# Changing a nanobody against the IFT140 beta-propeller

The target was an IFT140 first beta-propeller domain-containing protein from Percomorphaceae.

Target sequence: MAVYFDHPIDAPESSGAPIQLTWHPVSPVLAVASSSPSSGGTVDVYMQQGDFVEKCHLERSYQPTVVHWHPTKPVLAVGWGNGEVILLTYPSGDHTALPNTHSVSCTLLKWSGLGSRLVTGDQVKTRFESHRSRL

Starting nanobody, numbered sequentially along the chain: QVQLQESGGGLVQAGGSLRLSCVASGRINSDFLMVWFRQAPGKERKFVAAILRSVTPEAESVKGRFTISRDNAKNTVHLQMNSLKPEDTAVYYCHSIDRDTRESYWGKGTQVTVSS

This is the structural model for those sequences.
């Protein structure tokens, strides 16, 4: 198996290297997933006017690996390097970990086209694993 | 404090190209989130493209036609707009977000008009 590096080689200590920026498909909301040189990572949410949504800040000792917005609802799915999957609601900042997800880095995370289901996966299992959407 | 000034707008025929520039007069660095927005007459301001370091997401409506880039030495962000369509007609705004302070700044906008 070939190992590919996806981290910036020379990312600065003072700020996290961006992993993914993703706009909500129908709402003026941007999610920024970033790594940290020291080991962890963050997810931050911004409104179209540039307003930082402080309540939606997530920080973990693992990196976020993949993020995906629900197609219509203000819900961001966040996959982490330890295999956790978090659902984050904008703008309240409410978040919930999905039970029984993964024990290694989450590498696949996608809402169905209608948003009724969320598919999650990791690099050990190449088949789709499905979780029913919580809303 | 950061002041942003857009340039490069104008009138162009459908299928043509324009290159927009946004020059910052204050301190910005590679960790500023830089965004192009556009606002058509009577409509809400909409995202076009963004750049943070090497990550460059684009709106679906401009994917493959517009390219955002950054010249840190000149404190400038560019938007290369190709294969322009009449529906691209709008005022284009440059926007910067300082990730450390959470402050944001808007330019005054530059008009792009695409005739059929």
């Amino acid at each position: 198996m070939a190992v590919y590096f996806d981290h910036p080689i020379d990312a600065p200590e003072s700020s996290g290297a961006p992993i993914q920026l993703t706009w909500h498909p129908v709402s003026p909301v941007l999610a920024v997933a970033s790594s940290s040189p020291s080991s962890g990572g963050t997810v931050d949410v911004y409104m179209q006017q540039g307003d930082f949504v402080e309540k939606c800040h997530l920080e973990r000792s693992y990196q976020p690996t993949v993020v995906h917005w629900h197609p219509t609802k203000p819900v961001l799915a966040v996959g982490w390097g330890n295999g956790e999957v978090i659902l984050l609601t904008y703008p309240s900042g409410d978040h919930t970990a999905l039970p029984n997800t993964h024990s290694v880095s989450c590498t696949l995370l996608k809402w169905s086209g209608l948003g009724s289901r969320l598919v999650t996966g990791d690099q050990v299992k190449t088949r789709f694993e499905s979780h029913r959407s919580r809303l | 404090q950061v002041q942003l000034q857009e340039s490069g707008g104008g009138l162009v025929q459908a299928g043509g190209s324009l290159r927009l520039s946004c020059v910052a007069s204050g301190r910005i660095n590679s960790d500023f989130l830089m965004v192009w927005f556009r606002q058509a007459p009577g409509k809400e301001r909409k995202f076009v493209a963004a750049i943070l370091r090497s990550v460059t997401p684009e709106a679906e409506s401009v994917k493959g036609r517009f390219t955002i880039s950054r010249d840190n030495a000149k404190n400038t962000v560019h938007l290369q707009m190709n294969s322009l369509k009449p529906e691209d007609t709008a005022v284009y705004y440059c926007h910067s977000i300082d990730r450390d302070t959470r402050e944001s700044y808007w330019g005054k906008g530059t008009q792009v008009t695409v005739s059929s």

All structures and binding effects here were predicted by computer, not measured in a laboratory.

## Mutant 1: D31L, R53T

The binder's D31, in CDR1, grazed target P12. R53, in CDR2, hydrogen-bonded to the target's S15 backbone and lay against A17 and P18. With D31L and R53T introduced, predicted affinity fell relative to the starting design, the first reference. No reliable pose emerged. Threonine may have been too short to replace arginine, though neither change was tested alone.

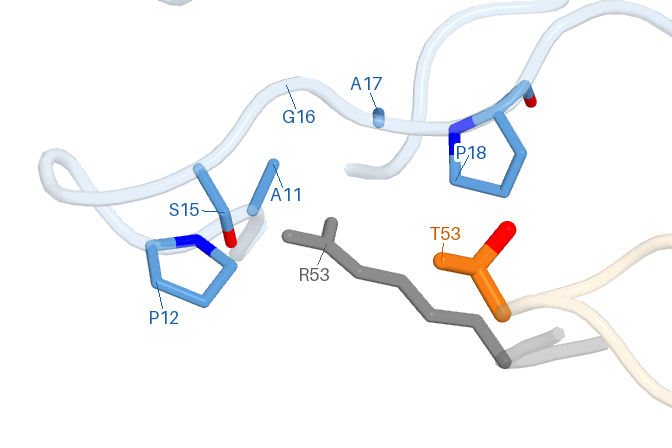
R53T overlaid on the reference pose near target S15, A17 and P18, with the old side chain gray, the new one orange and target residues blue. Here and below, any dashes link polar atoms that lie close in one sampled model; some don't hold up in repeat predictions, and the text doesn't count them.

## Mutant 2: L52F, R99H, R102P, S104N

Binder L52 rested on target P18 and L21. In CDR3, R99 hydrogen-bonded to the target's G16 backbone and S34, R102 formed a salt bridge with D44 and touched F52, and S104 brushed Q49 and G50. The predicted effect of these changes was weaker binding. The complex could not be modelled confidently, but proline cannot keep a salt bridge, making R102P one suspect.

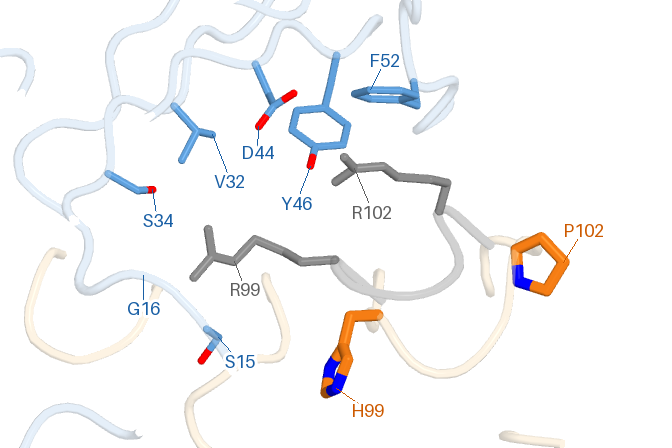
R99H and R102P overlaid on the reference pose, with target G16, S34, D44 and F52.

## Mutant 3: V55Y

V55, in the binder's CDR2, sat against target P18 and L21. The V55Y mutant was predicted to lose affinity. It had no dependable pose to explain why; perhaps the loop, as it then stood, could not accommodate the ring.

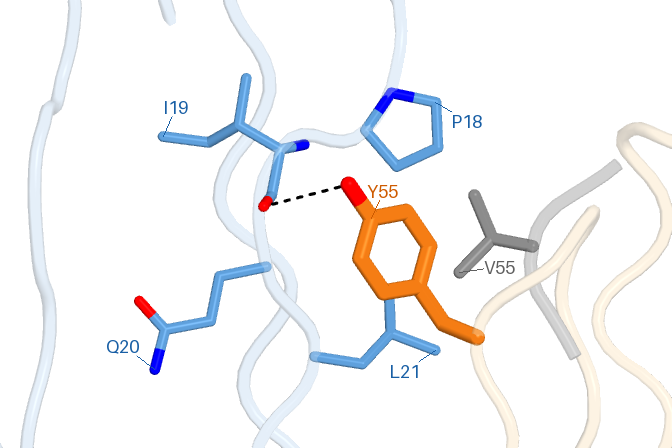
V55Y beside target P18, I19, Q20 and L21.

## Mutant 4: H95M, R102P

The binder's H95 packed against target G50, while R102 paired with target D44 and leaned on F52. The computed affinity conferred by H95M and R102P trailed that of the reference. The pose was uncertain. Proline removes the positive charge and restricts the backbone, either of which could have hurt, but H95M may have contributed too.

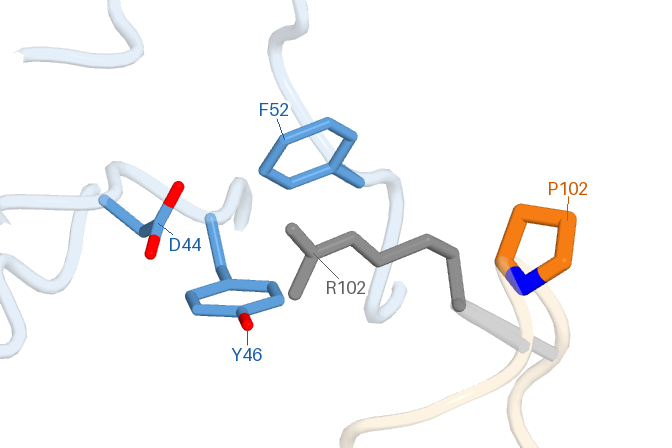
R102P overlaid on the reference pose, with target D44, Y46 and F52.

## Mutant 5: I97T

I97, in the binder's CDR3, lay against target Y46 and G50. Modelling I97T suggested poorer binding, and gave no trustworthy pose. In this setting, the smaller, more polar threonine may have given up hydrophobic contact that the design relied on.

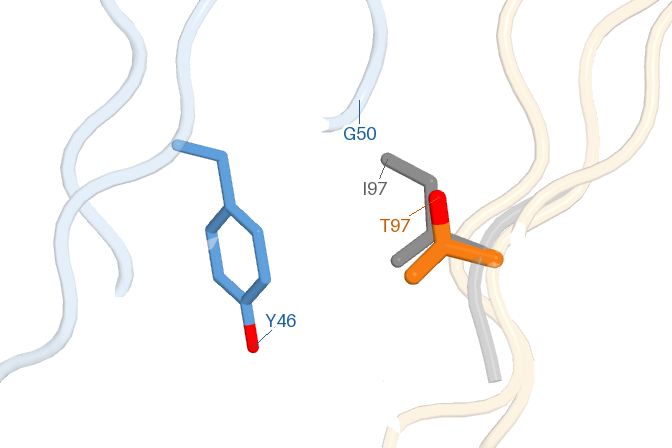
I97T overlaid on the reference pose, with target Y46 and G50.

## Mutant 6: I51L, P57V

In the binder's CDR2, I51 had no lasting target contact and P57 rested on target L21. With I51L and P57V introduced, predicted affinity rose sharply, and this mutant became the reference.

V57 kept the contact with target L21, L51 just reached that residue, and V55 picked up target Q20. These modest differences hardly explain so large a gain. Replacing the rigid proline may have let the loop settle better, but the two changes were not separated.

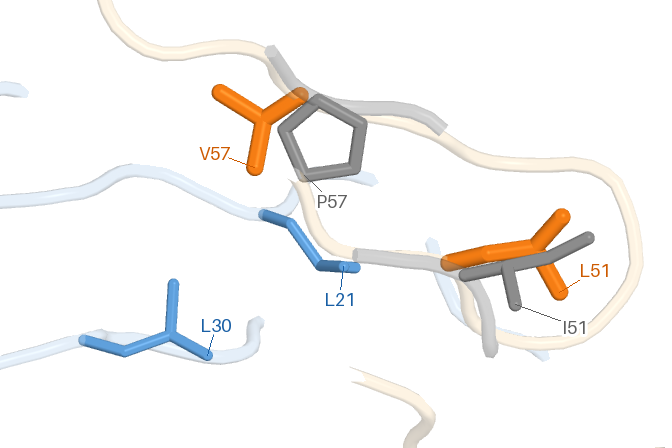
P57V and I51L near target L21 and L30.

## Mutant 7: L33F, A50I

Binder L33 packed against target L30 and Y46, and A50 lightly touched target L21 and L30. The expected effect of L33F and A50I was weaker binding.

F33 met target V32 and F52 instead, while I50 made only glancing contacts. The pose shifted: binder F37 traded target W23 for Y46, Q49 and G50, and binder L52 left P18 and L21. The added bulk probably displaced the nanobody.

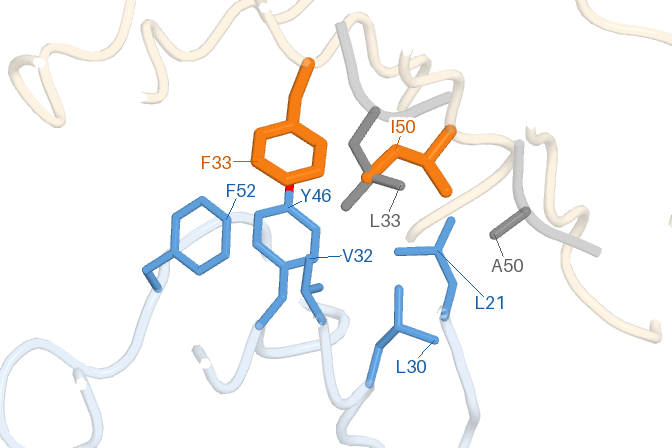
L33F and A50I among target L21, L30, V32, Y46 and F52.

## Mutant 8: A59W

A59, in the binder's CDR2, made no consistent target contact. The A59W mutant was predicted to gain affinity, and it became the reference.

The new tryptophan packed against target W23. Binder F47 gained target P28, V29 and M47, although F37 lost W23 and V55 lost Q20. The broad indole ring probably covered hydrophobic surface beyond alanine's reach.

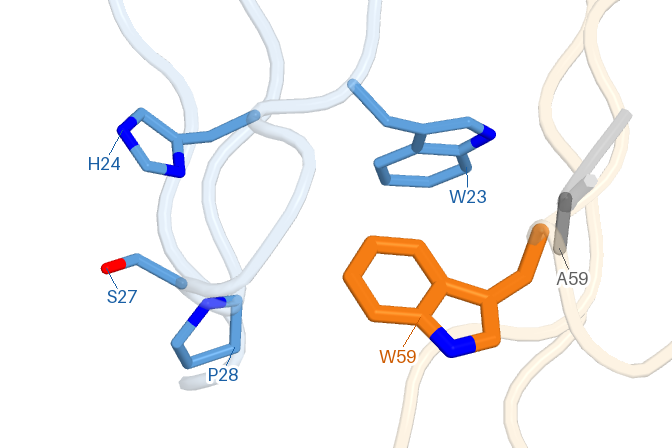
A59W beside target W23, H24, S27 and P28.

## Mutant 9: S54G, V55Y, I97T, R99M

Binder S54 had no regular target contact. V55 now touched target I19 and L21, I97 touched Y46 and F52, and R99 lay on F52 while hydrogen-bonding to S34. The computed affinity conferred by the four changes exceeded that of the reference, so all were carried forward.

Y55 spread across target A17, P18 and I19, T97 and M99 both met target F52, and G54 made no steady contact. Binder R53 gained a hydrogen bond to the target's S35 backbone, while L33 lost target L30. V55Y and I97T had each lowered predicted affinity in the starting design, so context evidently mattered. Flexible glycine might have helped seat the tyrosine, but no single change can be credited.

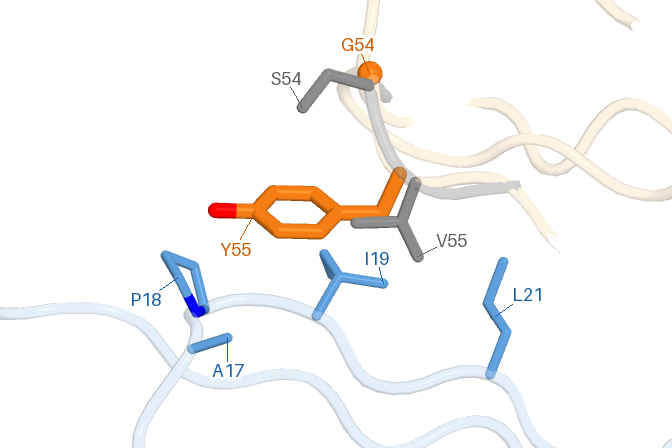
V55Y and S54G near target A17, P18, I19 and L21.

## Mutant 10: R53Y, T97S

Binder R53 lay on target I19 and hydrogen-bonded to the S35 backbone, while T97 touched target F52. Modelling R53Y and T97S suggested much poorer binding.

Y53 kept I19 but lost the hydrogen bond. S97, lacking threonine's methyl group, left F52 and only skimmed target Y46 and G50. Those losses apparently outweighed a new hydrogen bond from binder R102 to target H57.

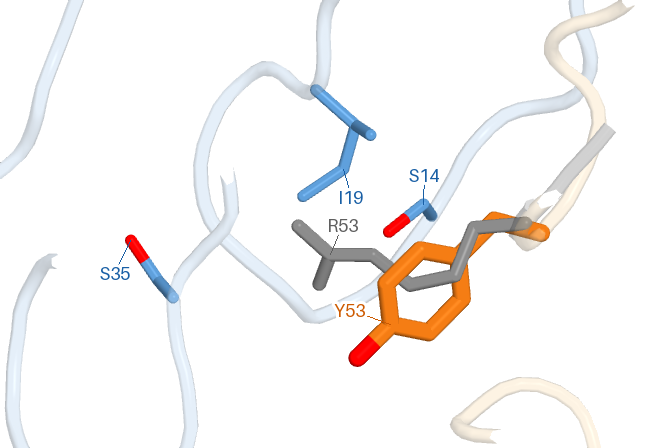
R53Y with target S14, I19 and S35, the reference binder overlaid on the new pose.

## Mutant 11: L33F, R53Y, T56I, W59F

Binder L33 sat against target Y46 and F52, R53 engaged I19 and S35, T56 grazed L21, and W59 covered W23. With all four changes introduced, predicted affinity fell steeply. No convincing pose remained to show why, although L33F and R53Y had each appeared in an earlier setback.

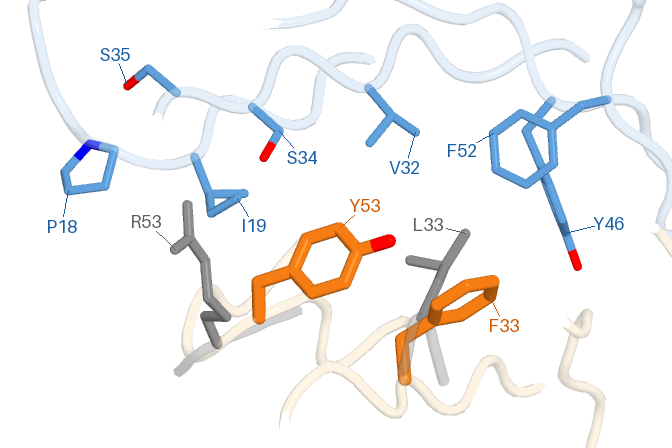
R53Y and L33F overlaid on the reference pose, with target I19, S35, Y46 and F52.

## Mutant 12: R53M, H95V

Binder R53 contacted target I19 and the S35 backbone. H95 hydrogen-bonded to target Y46 and packed against it and G50. The modelled effect of R53M and H95V was weaker binding.

M53 retained I19 and V95 scarcely reached Y46; neither side chain could donate the old hydrogen bonds. New ones, from binder T97 to target Y46 and binder S104 to the target's G50 backbone, seemingly did not compensate.

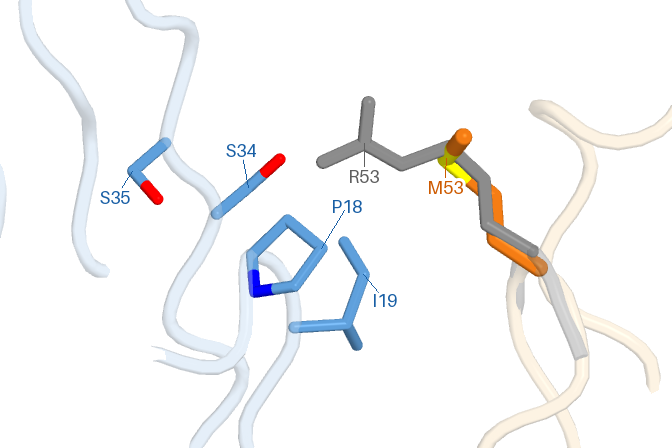
R53M near target P18, I19, S34 and S35.

## Mutant 13: L33V, L51F

The binder's L33 rested on target Y46 and F52, and L51 brushed target L21. The L33V, L51F mutant was predicted to lose a great deal of affinity.

V33 only grazed target F52, and F51 found no stable contact. Binder R53 lost target S35 and Y55 lost A17, though T97 and R102 gained hydrogen bonds to target Y46 and H57. Valine was probably too short, and the phenylalanine may have disturbed CDR2.

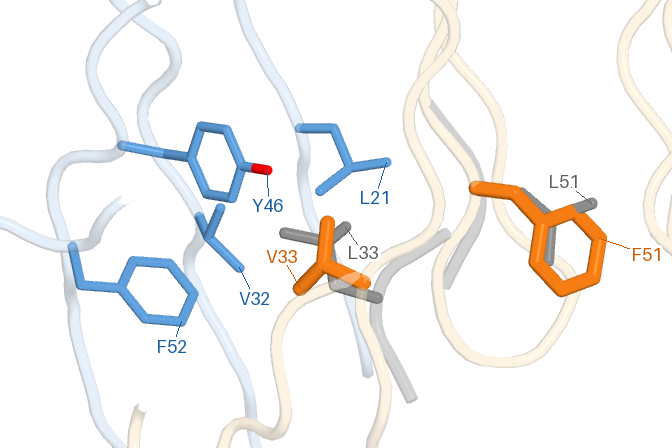
L33V and L51F with target L21, V32, Y46 and F52.

## Mutant 14: V35I, L51D, L52F, W59E

Binder V35 touched target Y46, L51 skimmed L21, L52 lay on I19, and W59 lay on W23. The computed affinity conferred by these changes trailed far behind the reference's.

The binder's new F52 kept target I19 and added V32, but I35 and D51 made no steady contact, and E59 hardly touched W23. Binder L33 lost target F52, F37 lost Y46, and H95 lost its hydrogen bond to Y46. Placing acidic side chains near hydrophobic surface was plausibly part of the cost.

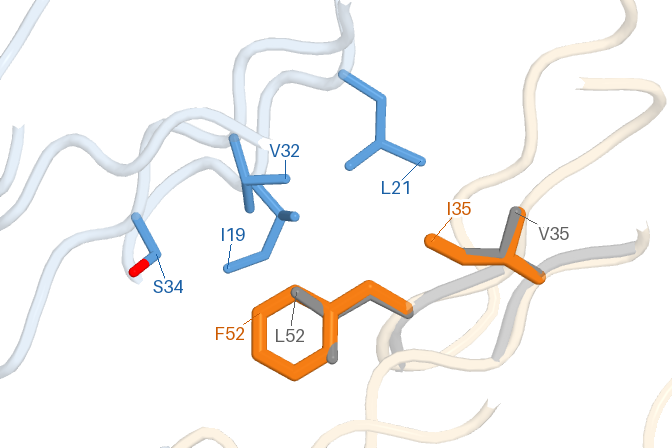
L52F and V35I with target I19, L21, V32 and S34, the reference binder overlaid on the new pose.

## Mutant 15: D31N

Binder D31 had no persistent target contact in the reference. Modelling D31N suggested essentially unchanged binding, and the reference was kept. N31 also stayed clear of the target, probably why removing the charge mattered little.

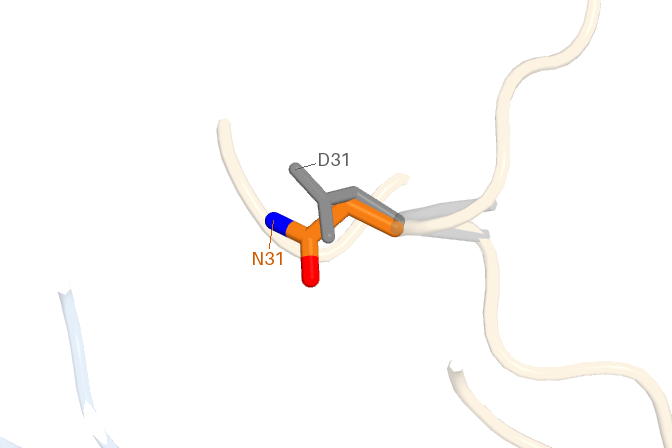
D31N, with no target residue close enough to draw.

## Mutant 16: L33V, Y55L, V57L, E58Y

Binder L33 met target Y46 and F52, Y55 covered A17, P18 and I19, V57 touched L21 and W23, and E58 grazed W23. With these changes introduced, predicted affinity dropped sharply. There was no reliable pose, but shrinking L33 and Y55 together may have loosened two hydrophobic patches at once.

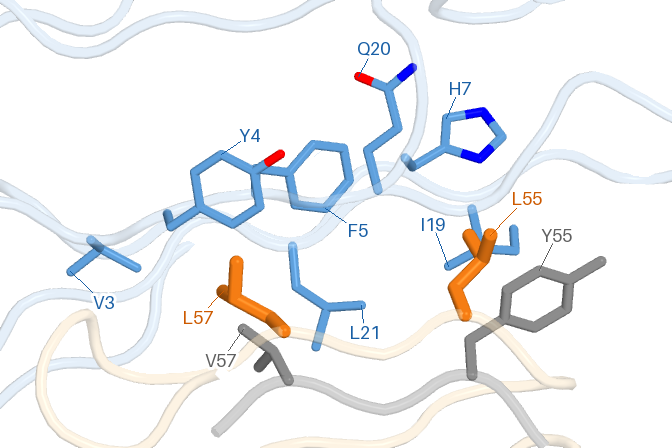
Y55L and V57L with target I19, Q20 and L21, along with V3, Y4, F5 and H7.

## Mutant 17: L51I, Y55A, W59A, T97V

Binder L51 brushed target L21, Y55 spanned A17 to I19, W59 lay on W23, and T97 touched F52. The predicted effect of these four changes was weaker binding.

I51 and V97 kept their predecessors' contacts. A55 touched target I19 and L21 but gave up A17 and P18, A59 barely reached W23, and binder L33 lost target F52. Removing the aromatic rings seemed the likeliest cause.

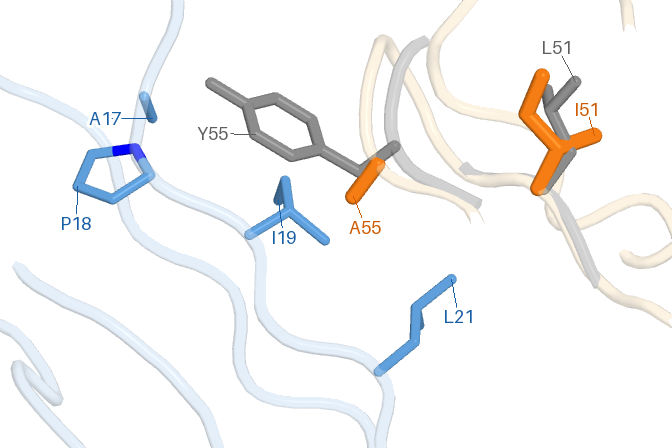
Y55A and L51I near target A17, P18, I19 and L21.

## What the target wanted

The best design was mutant 9, carrying I51L, S54G, V55Y, P57V, A59W, I97T and R99M. It was predicted to bind far better than the start, with moderate confidence in its interface.

Final sequence: QVQLQESGGGLVQAGGSLRLSCVASGRINSDFLMVWFRQAPGKERKFVAALLRGYTVEWESVKGRFTISRDNAKNTVHLQMNSLKPEDTAVYYCHSTDMDTRESYWGKGTQVTVSS

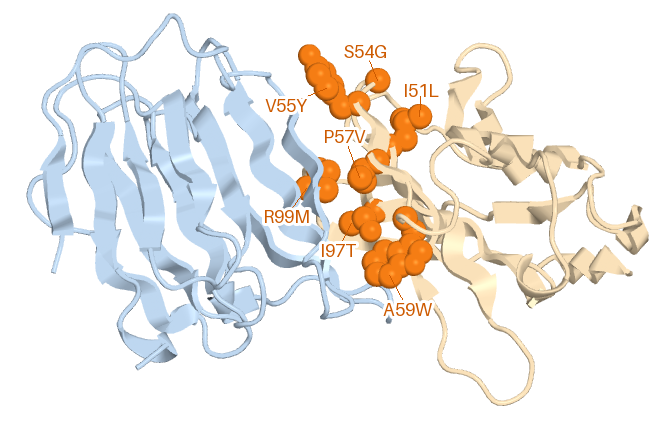
The final complex, with the target pale blue, the binder pale orange and changed side chains as orange spheres.

The predictions favored hydrophobic CDR2 side chains along the target's A17 to W23 stretch: L52 on I19, Y55 across A17 to I19, V57 on L21 and W23, and a large aromatic at 59 on W23. Only W59 was shown to help on its own, and Y55 suited only the remodelled design.

Around target Y46 and F52, they favored a mid-sized leucine at binder position 33, supported by V35, T97 and M99. Binder framework residues F37, F47 and W106 added packing against target Y46, W23 and G50, respectively, while E44 and the R45 backbone hydrogen-bonded to target Q48.

They also favored keeping the binder's polar links: R53 to the target's S35 backbone, H95 to Y46, and R102 to D44. Mutants replacing these residues, resizing L33, putting a ring or charge at 51, or shrinking W59 all had lower predicted affinity. Each carried several changes, so these are patterns to avoid rather than isolated causes.